The target is an ATPase AAA-type core domain-containing protein.

Target sequence: MQVTQAASAELNATVNHLLVLVEAFDGMLLGATNREEDIDPALWRRFGMQLSVDLPGPDEIYAILKRYGEPFVFAEEFLDVLAKLTEGASPALLRQMMEGLKRSLVLGPRMKRDISDPSALVMQLIEAVKPPPEFEPPALWRSPRQAERLKGLAWPPERAS

Starting minibinder: SKPHVFLVKVGDKKYTIKAKDPGYTIQDAIDKIEFQVEKEGDKELLKLVRNARKAYENGEADKNPKFEIIHLH

Folding the sequences together gives this model.
């Protein structure tokens, strides 16, 4: 895809724009690519420190769950428990889980399905949403009955606005 | 066409993120930078990143003069 003259010219202009901004931009600058091999060595050298992309820690998981749960406002204790049950999960896995949970919250009442038990919803959800095989599965996937720790917590969440 | 390499400058700090998760998004990269800056204790940079995150979440990244996203492909 990158091989056309027009595509090459557009990539070079974008890389040159980033090179100028790296030295002068007052703020936060984010360059994104799906083609690491196309990054100009001059640009690459400017970003010598590689941030380790470890799996998120407990506080980071809580924040991810809260954010991907929007516009629903989940109870803090619910998110605390869910974060502990999902320790070891990637951000993508957490997003997929919360999107599935939100779909159940929206579609369940319309289909006259019972959504009053969060543990049942979560147990069904993790059958469809799996961690990658190269990662050790979080507790929730190793022992789905641990979703029962969500019973009795404030539920369901309200939709903001 | 989902990006998985991110080159991020925040003030004087420069980071590279190479995401192994194929579902990793720009939002995930911003979140990672926010947690990293918070852990480093830089309150000025944390404020900068949080403002950028809010602008991105609201679809208003192009309206924040302190935040620029460049798609390298």
């Amino acid at each position: 895809m990158q091989v056309t003259q027009a595509a090459s010219a557009e990539l070079n202009a974008t890389v040159n724009h980033l090179l100028v901004l790296v030295e002068a931009f007052d703020g936060m600058l984010l360059g994104a690519t799906n083609r690491e091999e196309d990054i100009d060595p001059a640009l690459w050298r400017r970003f010598g420190m590689q941030l380790s992309v470890d799996l998120p820690g407990p506080d980071e998981i809580y924040a991810i769950l809260k954010r991907y749960g929007e516009p629903f406002v989940f109870a803090e204790e619910f998110l605390d428990v869910l974060a502990k049950l999902t320790e070891g999960a990637s951000p993508a896995l957490l997003r997929q889980m919360m999107e599935g949970l939100k779909r159940s919250l929206v579609l369940g009442p319309r289909m006259k399905r019972d959504i009053s038990d969060p543990s049942a919803l979560v147990m069904q959800l993790i059958e469809a949403v799996k961690p990658p095989p190269e990662f050790e599965p979080p507790a929730l996937w190793r022992s789905p009955r641990q979703a029962e720790r969500l019973k009795g917590l404030a539920w369901p969440p309200e939709r903001a606005s | 066409s989902k990006p998985h390499v991110f080159l991020v400058k925040v003030g004087d700090k420069k980071y590279t993120i190479k995401a192994k998760d194929p579902g990793y998004t720009i939002q995930d990269a911003i979140d990672k930078i926010e947690f990293q800056v918070e852990k480093e204790g830089d309150k000025e940079l944390l404020k900068l990143v949080r403002n950028a995150r809010k602008a991105y979440e609201n679809g208003e990244a192009d309206k924040n003069p302190k935040f620029e996203i460049i798609h390298l492909h």

All structures and effects described here were predicted by computation, and no binding was measured.

## Step 1: Strand 2 and helix 1

Lys14Met/Asp28Lys/Ile30Arg/Ile33Val ranked worse than the starting design. Met14 kept its packing on the target's Val22 and Phe47 and added Arg46. Reversing the charge at binder position 28 broke a salt bridge with target Arg95, a plausible cost. Arg30 still touched target Met28, but the shorter Val33 no longer reached it.

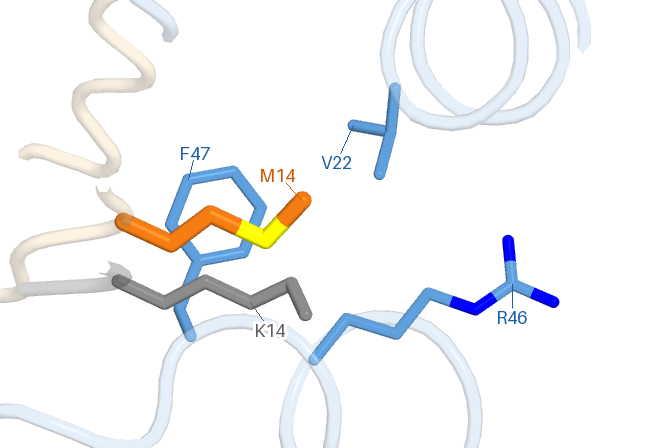
Lys14Met beside target Val22, Arg46 and Phe47, with the old side chain in gray, the new one in orange and target residues in blue. The close-ups each come from a single predicted structure, whose polar contacts are dashed; the description keeps to bonds found in a majority of the models.

## Step 2: A loop, helix 1 and the C-terminal end

Gly23Tyr/Phe35Asp/Glu68Met/His73Leu left the ranking essentially unchanged. Tyr23 added packing on target Gln96 and Pro132, Met68 reached target Leu11, and Leu73 left target Arg35 for Asn12 and Ala13. Asp35 lost the phenylalanine's contacts with target Asp59, Glu60 and Ala63, so gains and losses may have cancelled.

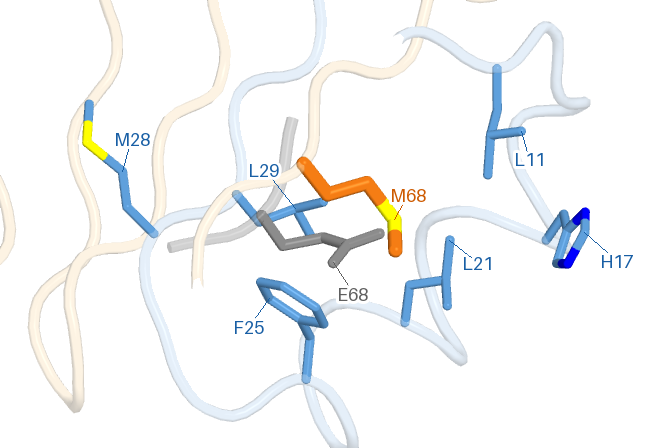
Glu68Met with target Leu11, Phe25 and Leu29.

## Step 3: Leucines in strands 2 and 3

The predicted effect of Lys18Leu/Phe67Leu was neutral. Leu18 gave up the lysine's salt bridge with target Glu36 and its packing on Trp44, retaining only Gln50. Leu67 rested on target Met28 as the phenylalanine had. Neither the bridge nor the ring appeared essential.

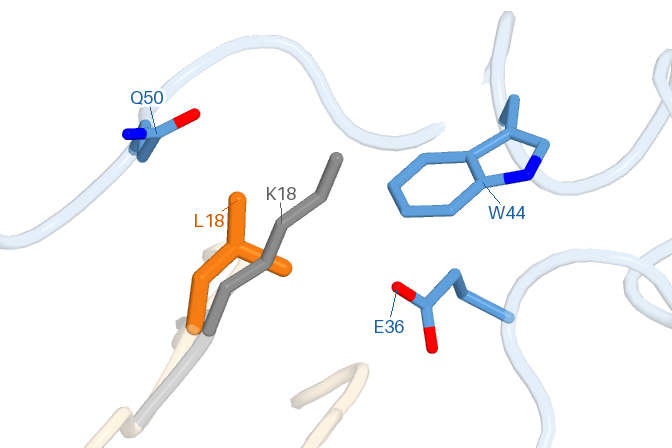
Lys18Leu with target Glu36, Trp44 and Gln50.

## Step 4: Methionines in helix 1 and strand 3

Ile33Met/Leu72Met ranked about level with the starting design. Met33 took over the packing on target Met28. Met72 preserved the leucine's contacts, including target Leu18 and Ala32, while adding Thr14 and a backbone hydrogen bond to Thr33. Both sites seemed to tolerate another flexible hydrophobic side chain.

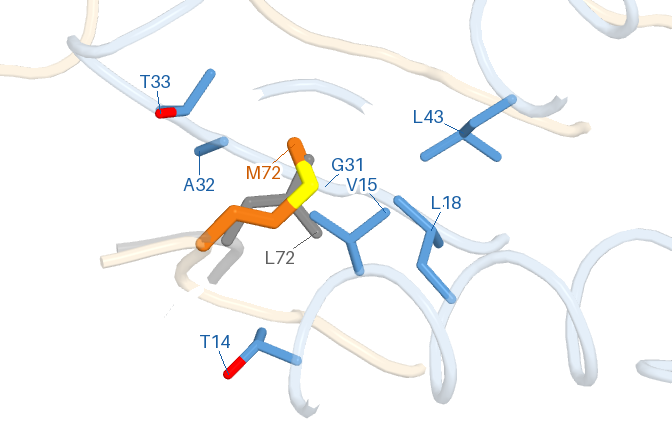
Leu72Met with target Thr14, Leu18, Ala32 and Thr33.

## Step 5: Three lysines and a serine

Phe6Lys/Gly11Lys/Thr25Ser/Glu68Lys raised predicted affinity and became the current lead. In strand 1, Lys6 traded packing on target Ala32 for a salt bridge with Glu36. In the following loop, Lys11 kept the backbone bond to target Gly27 and added a salt bridge with Asp26.

Lys68 extended its packing to target Leu21, while Ser25, like the threonine, only grazed target Arg95. Pairing lysines with the target's acidic residues may have helped, although no substitution was tested alone.

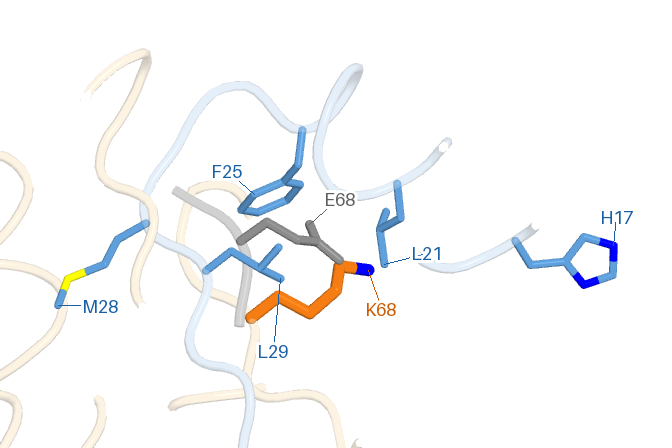
Glu68Lys with target Leu21, Phe25 and Leu29.

## Step 6: Positions 14 and 70

Lys14Tyr/Ile70Val ranked worse than the current lead. Tyr14, in strand 2, added target Val22 to the lysine's contacts with Arg46 and Phe47. Val70, in strand 3, kept its backbone pairing and its packing on target Leu18 but lost Leu29. This small exchange did not clearly explain the drop.

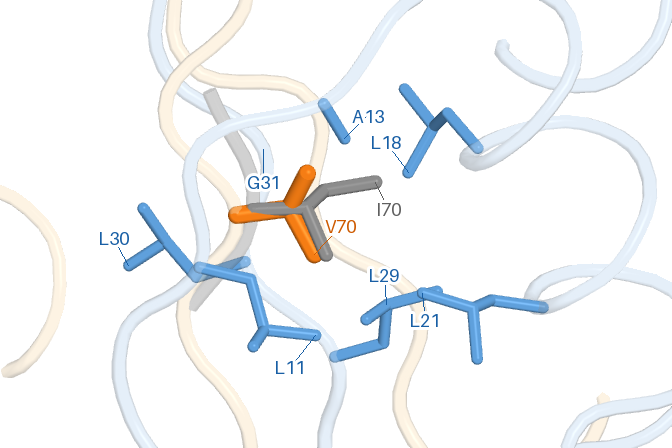
Ile70Val with target Leu18, Leu29 and Leu30.

## Step 7: Helix 1 and the preceding loop

Asp21Gln/Ser25Gln/Lys32Glu had a strongly negative predicted effect. The binder's Lys32 had formed a salt bridge with target Glu60, hydrogen-bonded to the Ser52 backbone and packed on Leu51 and Val53. Glu32 retained only Val53, and an acid was probably ill suited to a site near Glu60. In the loop, Gln21 added target Leu55, while Gln25 made no lasting contact.

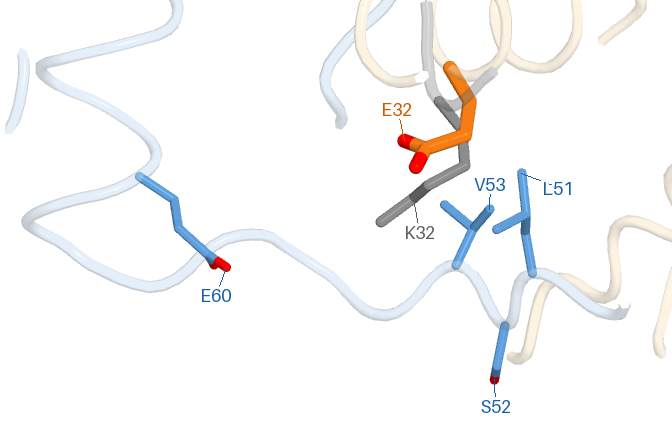
Lys32Glu with target Leu51, Ser52, Val53 and Glu60.

## Step 8: Positions 2, 16, 30 and 32

Predicted affinity was lower for Lys2His/Thr16His/Ile30Val/Lys32Tyr. His16 lost target Phe47, and its backbone pairing shifted from target Met49 and Leu51 to Leu51 and Val53, suggesting that strand 2 had slipped. Tyr32 could not replace the salt bridge with target Glu60, and Val30 lost target Leu30. His2 remained peripheral.

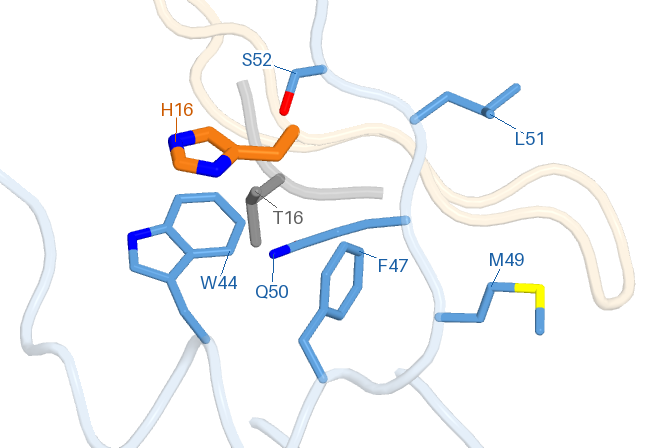
Thr16His with target Trp44, Phe47, Met49 and Leu51.

## Step 9: Positions 2, 26 and 68

Lys2Arg/Ile26Arg/Lys68Leu ranked far worse, and the variant could not be placed reliably on the target. In the current lead, Lys2 and Ile26 had made only marginal contact, whereas Lys68 lay against target Leu21, Phe25 and Leu29. Since position 68 had accepted methionine, a charge replacing the hydrophobic Ile26 in helix 1 was a reasonable but unproven suspect.

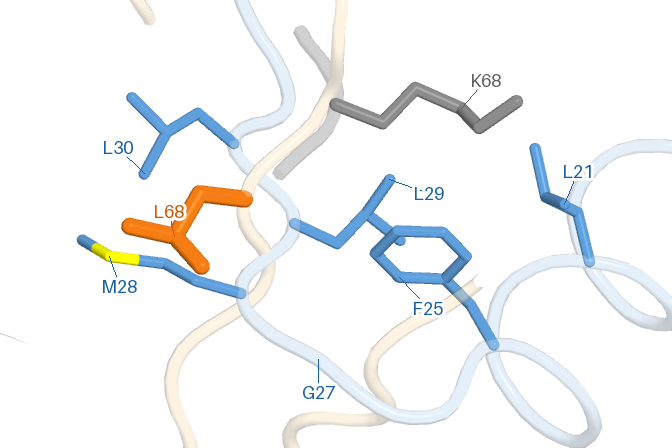
Lys68Leu, laid onto the earlier design's pose, with target Leu21, Phe25 and Leu29.

## Step 10: Positions 10, 20, 36 and 52

Val10Ala/Lys20Ser/Gln36Glu/Ala52Pro sharply lowered predicted affinity and gave no dependable binding arrangement. Beforehand, Val10 had packed on target Met28, Lys20 on Asp54 and Gln36 on Leu51. Ala52 had hardly touched the target, but proline there could have disrupted the binder's helix 2.

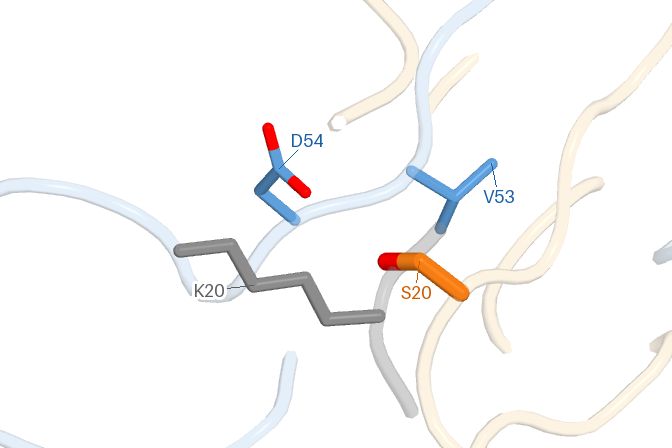
Lys20Ser with target Val53 and Asp54.

## Step 11: Strands 1 and 2

The predicted effect of Lys6Phe/Lys14Tyr/Thr16Ser was positive, and this variant became the current lead. Restoring Phe6 exchanged the salt bridge with target Glu36 for packing on Ala32, and the neighboring Val5 gained contacts with target Thr33, Ile39 and Trp44.

Tyr14 again spanned target Val22, Arg46 and Phe47. Ser16 kept the strand pairing and added a hydrogen bond to the target's Phe47 backbone, which a small hydroxyl side chain may suit. Tyr14 had also appeared in step 6, so the gain could not be assigned to it alone.

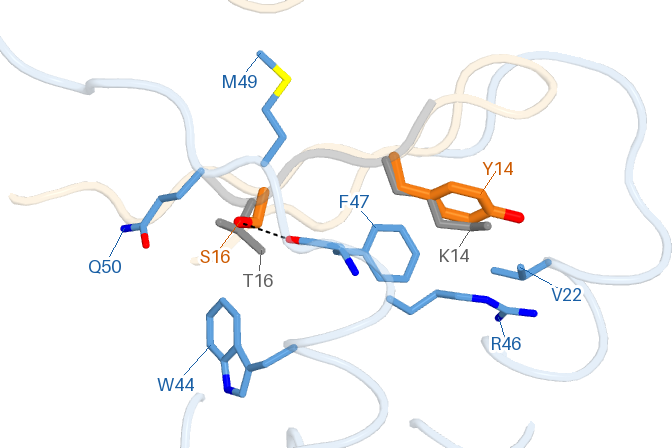
Thr16Ser and Lys14Tyr with target Val22, Trp44, Arg46 and Phe47.

## Step 12: Positions 7 and 15

Leu7Val/Tyr15Phe made no appreciable difference to predicted affinity. The shorter Val7 lost target Leu18, Ile39 and Leu43 but held Trp44 and Phe47, and new backbone bonds along the binder's strand 2 may have compensated. Phe15 packed on target Met49 and Leu51 just as the tyrosine had, suggesting that the hydroxyl was dispensable.

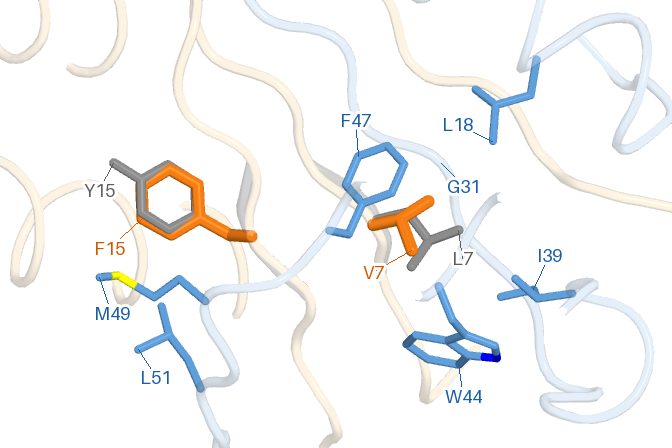
Leu7Val and Tyr15Phe with target Ile39, Trp44, Phe47, Met49 and Leu51.

## Step 13: Positions 19 and 38

Ala19Val/Glu38Arg ranked much worse than the current lead. Val19 packed more closely on target Val53, while position 38 went from brushing target Arg67 to brushing Ala63. Elsewhere, helix 1 lost contacts with target Tyr68 and Arg95. Added bulk or a positive charge near Arg67 might have displaced the helix, but the local contacts explained little.

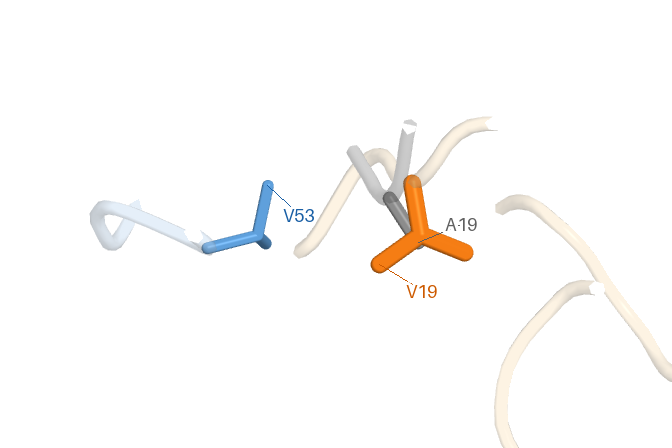
Ala19Val with target Val53.

## Step 14: Positions 23 and 70

With Gly23Asn/Ile70Val, predicted affinity was higher, giving a new current lead. Asn23 made a backbone hydrogen bond to target Arg95 where the glycine had lacked a stable contact. In the same loop, Lys20 engaged target Asp54 and Asp21 bonded to Ser90.

Val70 exchanged target Leu21 and Leu29 for Leu11 while keeping Leu18. Because Val70 had also been in the lower-ranked step 6 variant, a better-seated loop seemed the likelier explanation.

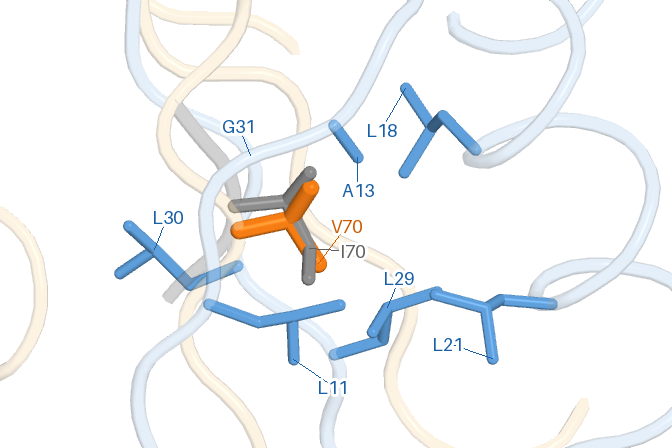
Ile70Val with target Leu11, Leu18, Leu21 and Leu29.

## Step 15: Two acidic residues in helix 1

For Asp28Gln/Glu40Val, the predicted effect was large and negative. Gln28 lost the salt bridge with target Arg95 and only skimmed Pro91 and Ala92. Position 40 had little target contact before and none that persisted afterward. Together with step 1, this suggested that binder position 28 benefits from a negative charge.

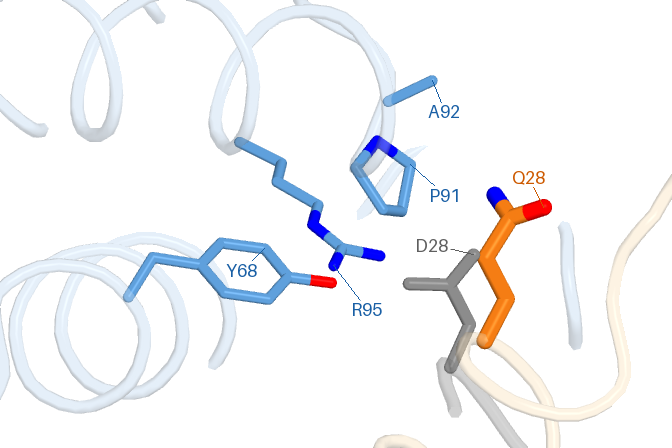
Asp28Gln with target Pro91, Ala92 and Arg95.

## Step 16: Positions 7 and 27

Leu7Phe/Gln27Thr ranked on a par with the current lead. Phe7 occupied the same hydrophobic patch as the leucine, against target Ile39, Leu43, Trp44 and Phe47, and Thr27 kept the packing on target Tyr68. With step 12, this indicated latitude in size at position 7.

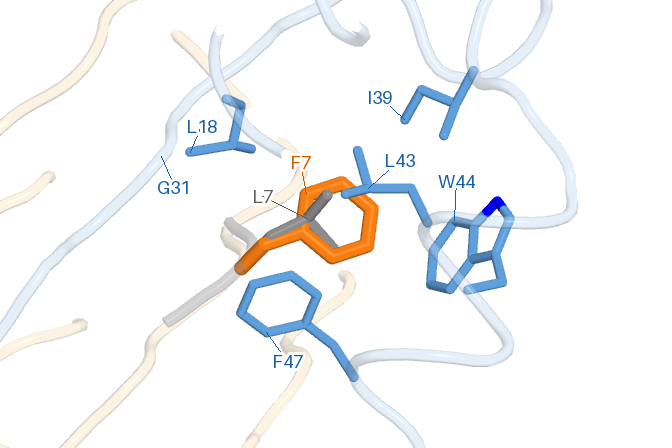
Leu7Phe with target Ile39, Leu43, Trp44 and Phe47.

## Step 17: Helices 1 and 2

Predicted affinity fell steeply with Phe35Val/Arg53Ile. Val35 lost the ring's packing on target Asp59, Glu60 and Ala63. Ile53 removed a like-charge pairing with target Arg67 but also most of the contact, and helix 1 lost target Tyr68. Since Phe35 had been replaced in step 2 without a net penalty, its contacts alone did not account for the result.

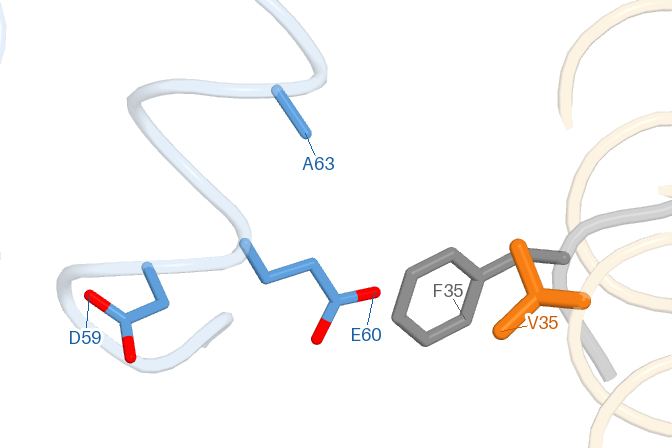
Phe35Val with target Asp59, Glu60 and Ala63.

## Step 18: Positions 19, 35 and 70

Ala19Pro/Phe35Tyr/Val70Ala ranked worse. Tyr35 preserved the phenylalanine's contacts. Ala70 kept its backbone bonds but was apparently too short to reach target Leu11 and Leu18. Pro19 made little contact, like the alanine, though it may have strained strand 2.

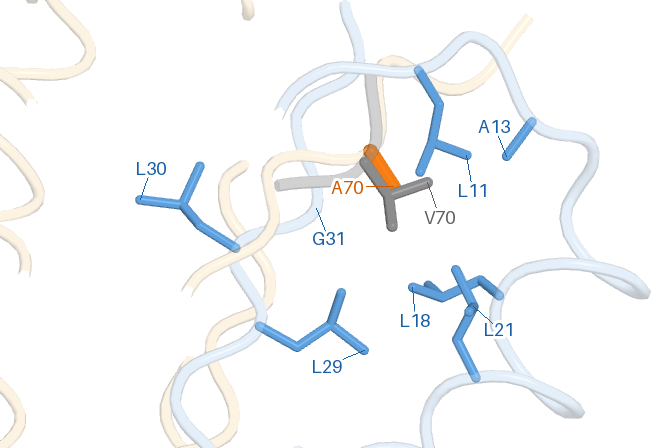
Val70Ala with target Leu11 and Leu18.

## The resulting design

The step 14 design was the best overall, ranking far better than the start with a confidently predicted interface. It carried Gly11Lys/Lys14Tyr/Thr16Ser/Gly23Asn/Thr25Ser/Glu68Lys/Ile70Val, with position 6 back at phenylalanine.

Final sequence: SKPHVFLVKVKDKYYSIKAKDPNYSIQDAIDKIEFQVEKEGDKELLKLVRNARKAYENGEADKNPKFKIVHLH

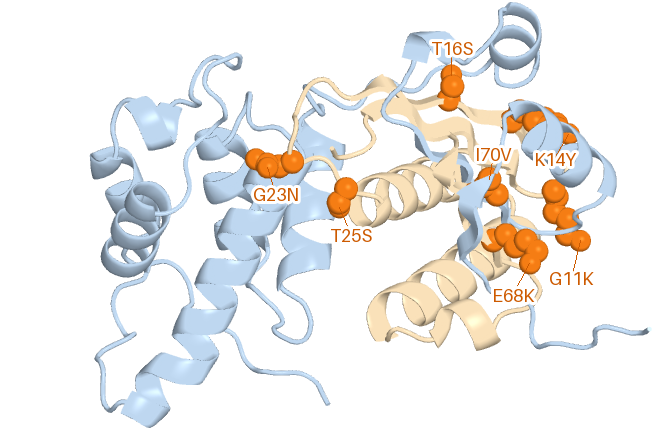
The final complex, with the target in pale blue, the binder in pale orange and side chains that differ from the start as orange spheres.

## What the target wants

The predictions favored a binder that pairs its backbone with the target's strands. Binder strands 1 and 3 ran along target residues 27 to 33, strand 2 paired with Met49 and Leu51, and strand 3 also met Ala9 to Ala13.

Hydrophobic side chains covered this framework. Binder Val5 and Leu7 faced the patch around target Trp44, with valine or phenylalanine also tolerated at 7. Val10, Ile30, Ile33 and Phe67 surrounded target Met28, while Val70 and Leu72 met target Leu18. The best design had tyrosine at 14 and serine at 16, both beside target Phe47.

The clearest charge preferences were for binder Asp28 opposite target Arg95 and binder Lys32 opposite target Glu60. Lys11 paired with target Asp26, and the Asn23 loop backbone with target Arg95.

The predictions argued against removing the charges at 28 and 32, and more tentatively against histidine at 16, alanine at 70, arginine at 26 or 38, and proline at 19 or 52. Every substitution was tested in combination, so these single-position preferences remain inferences.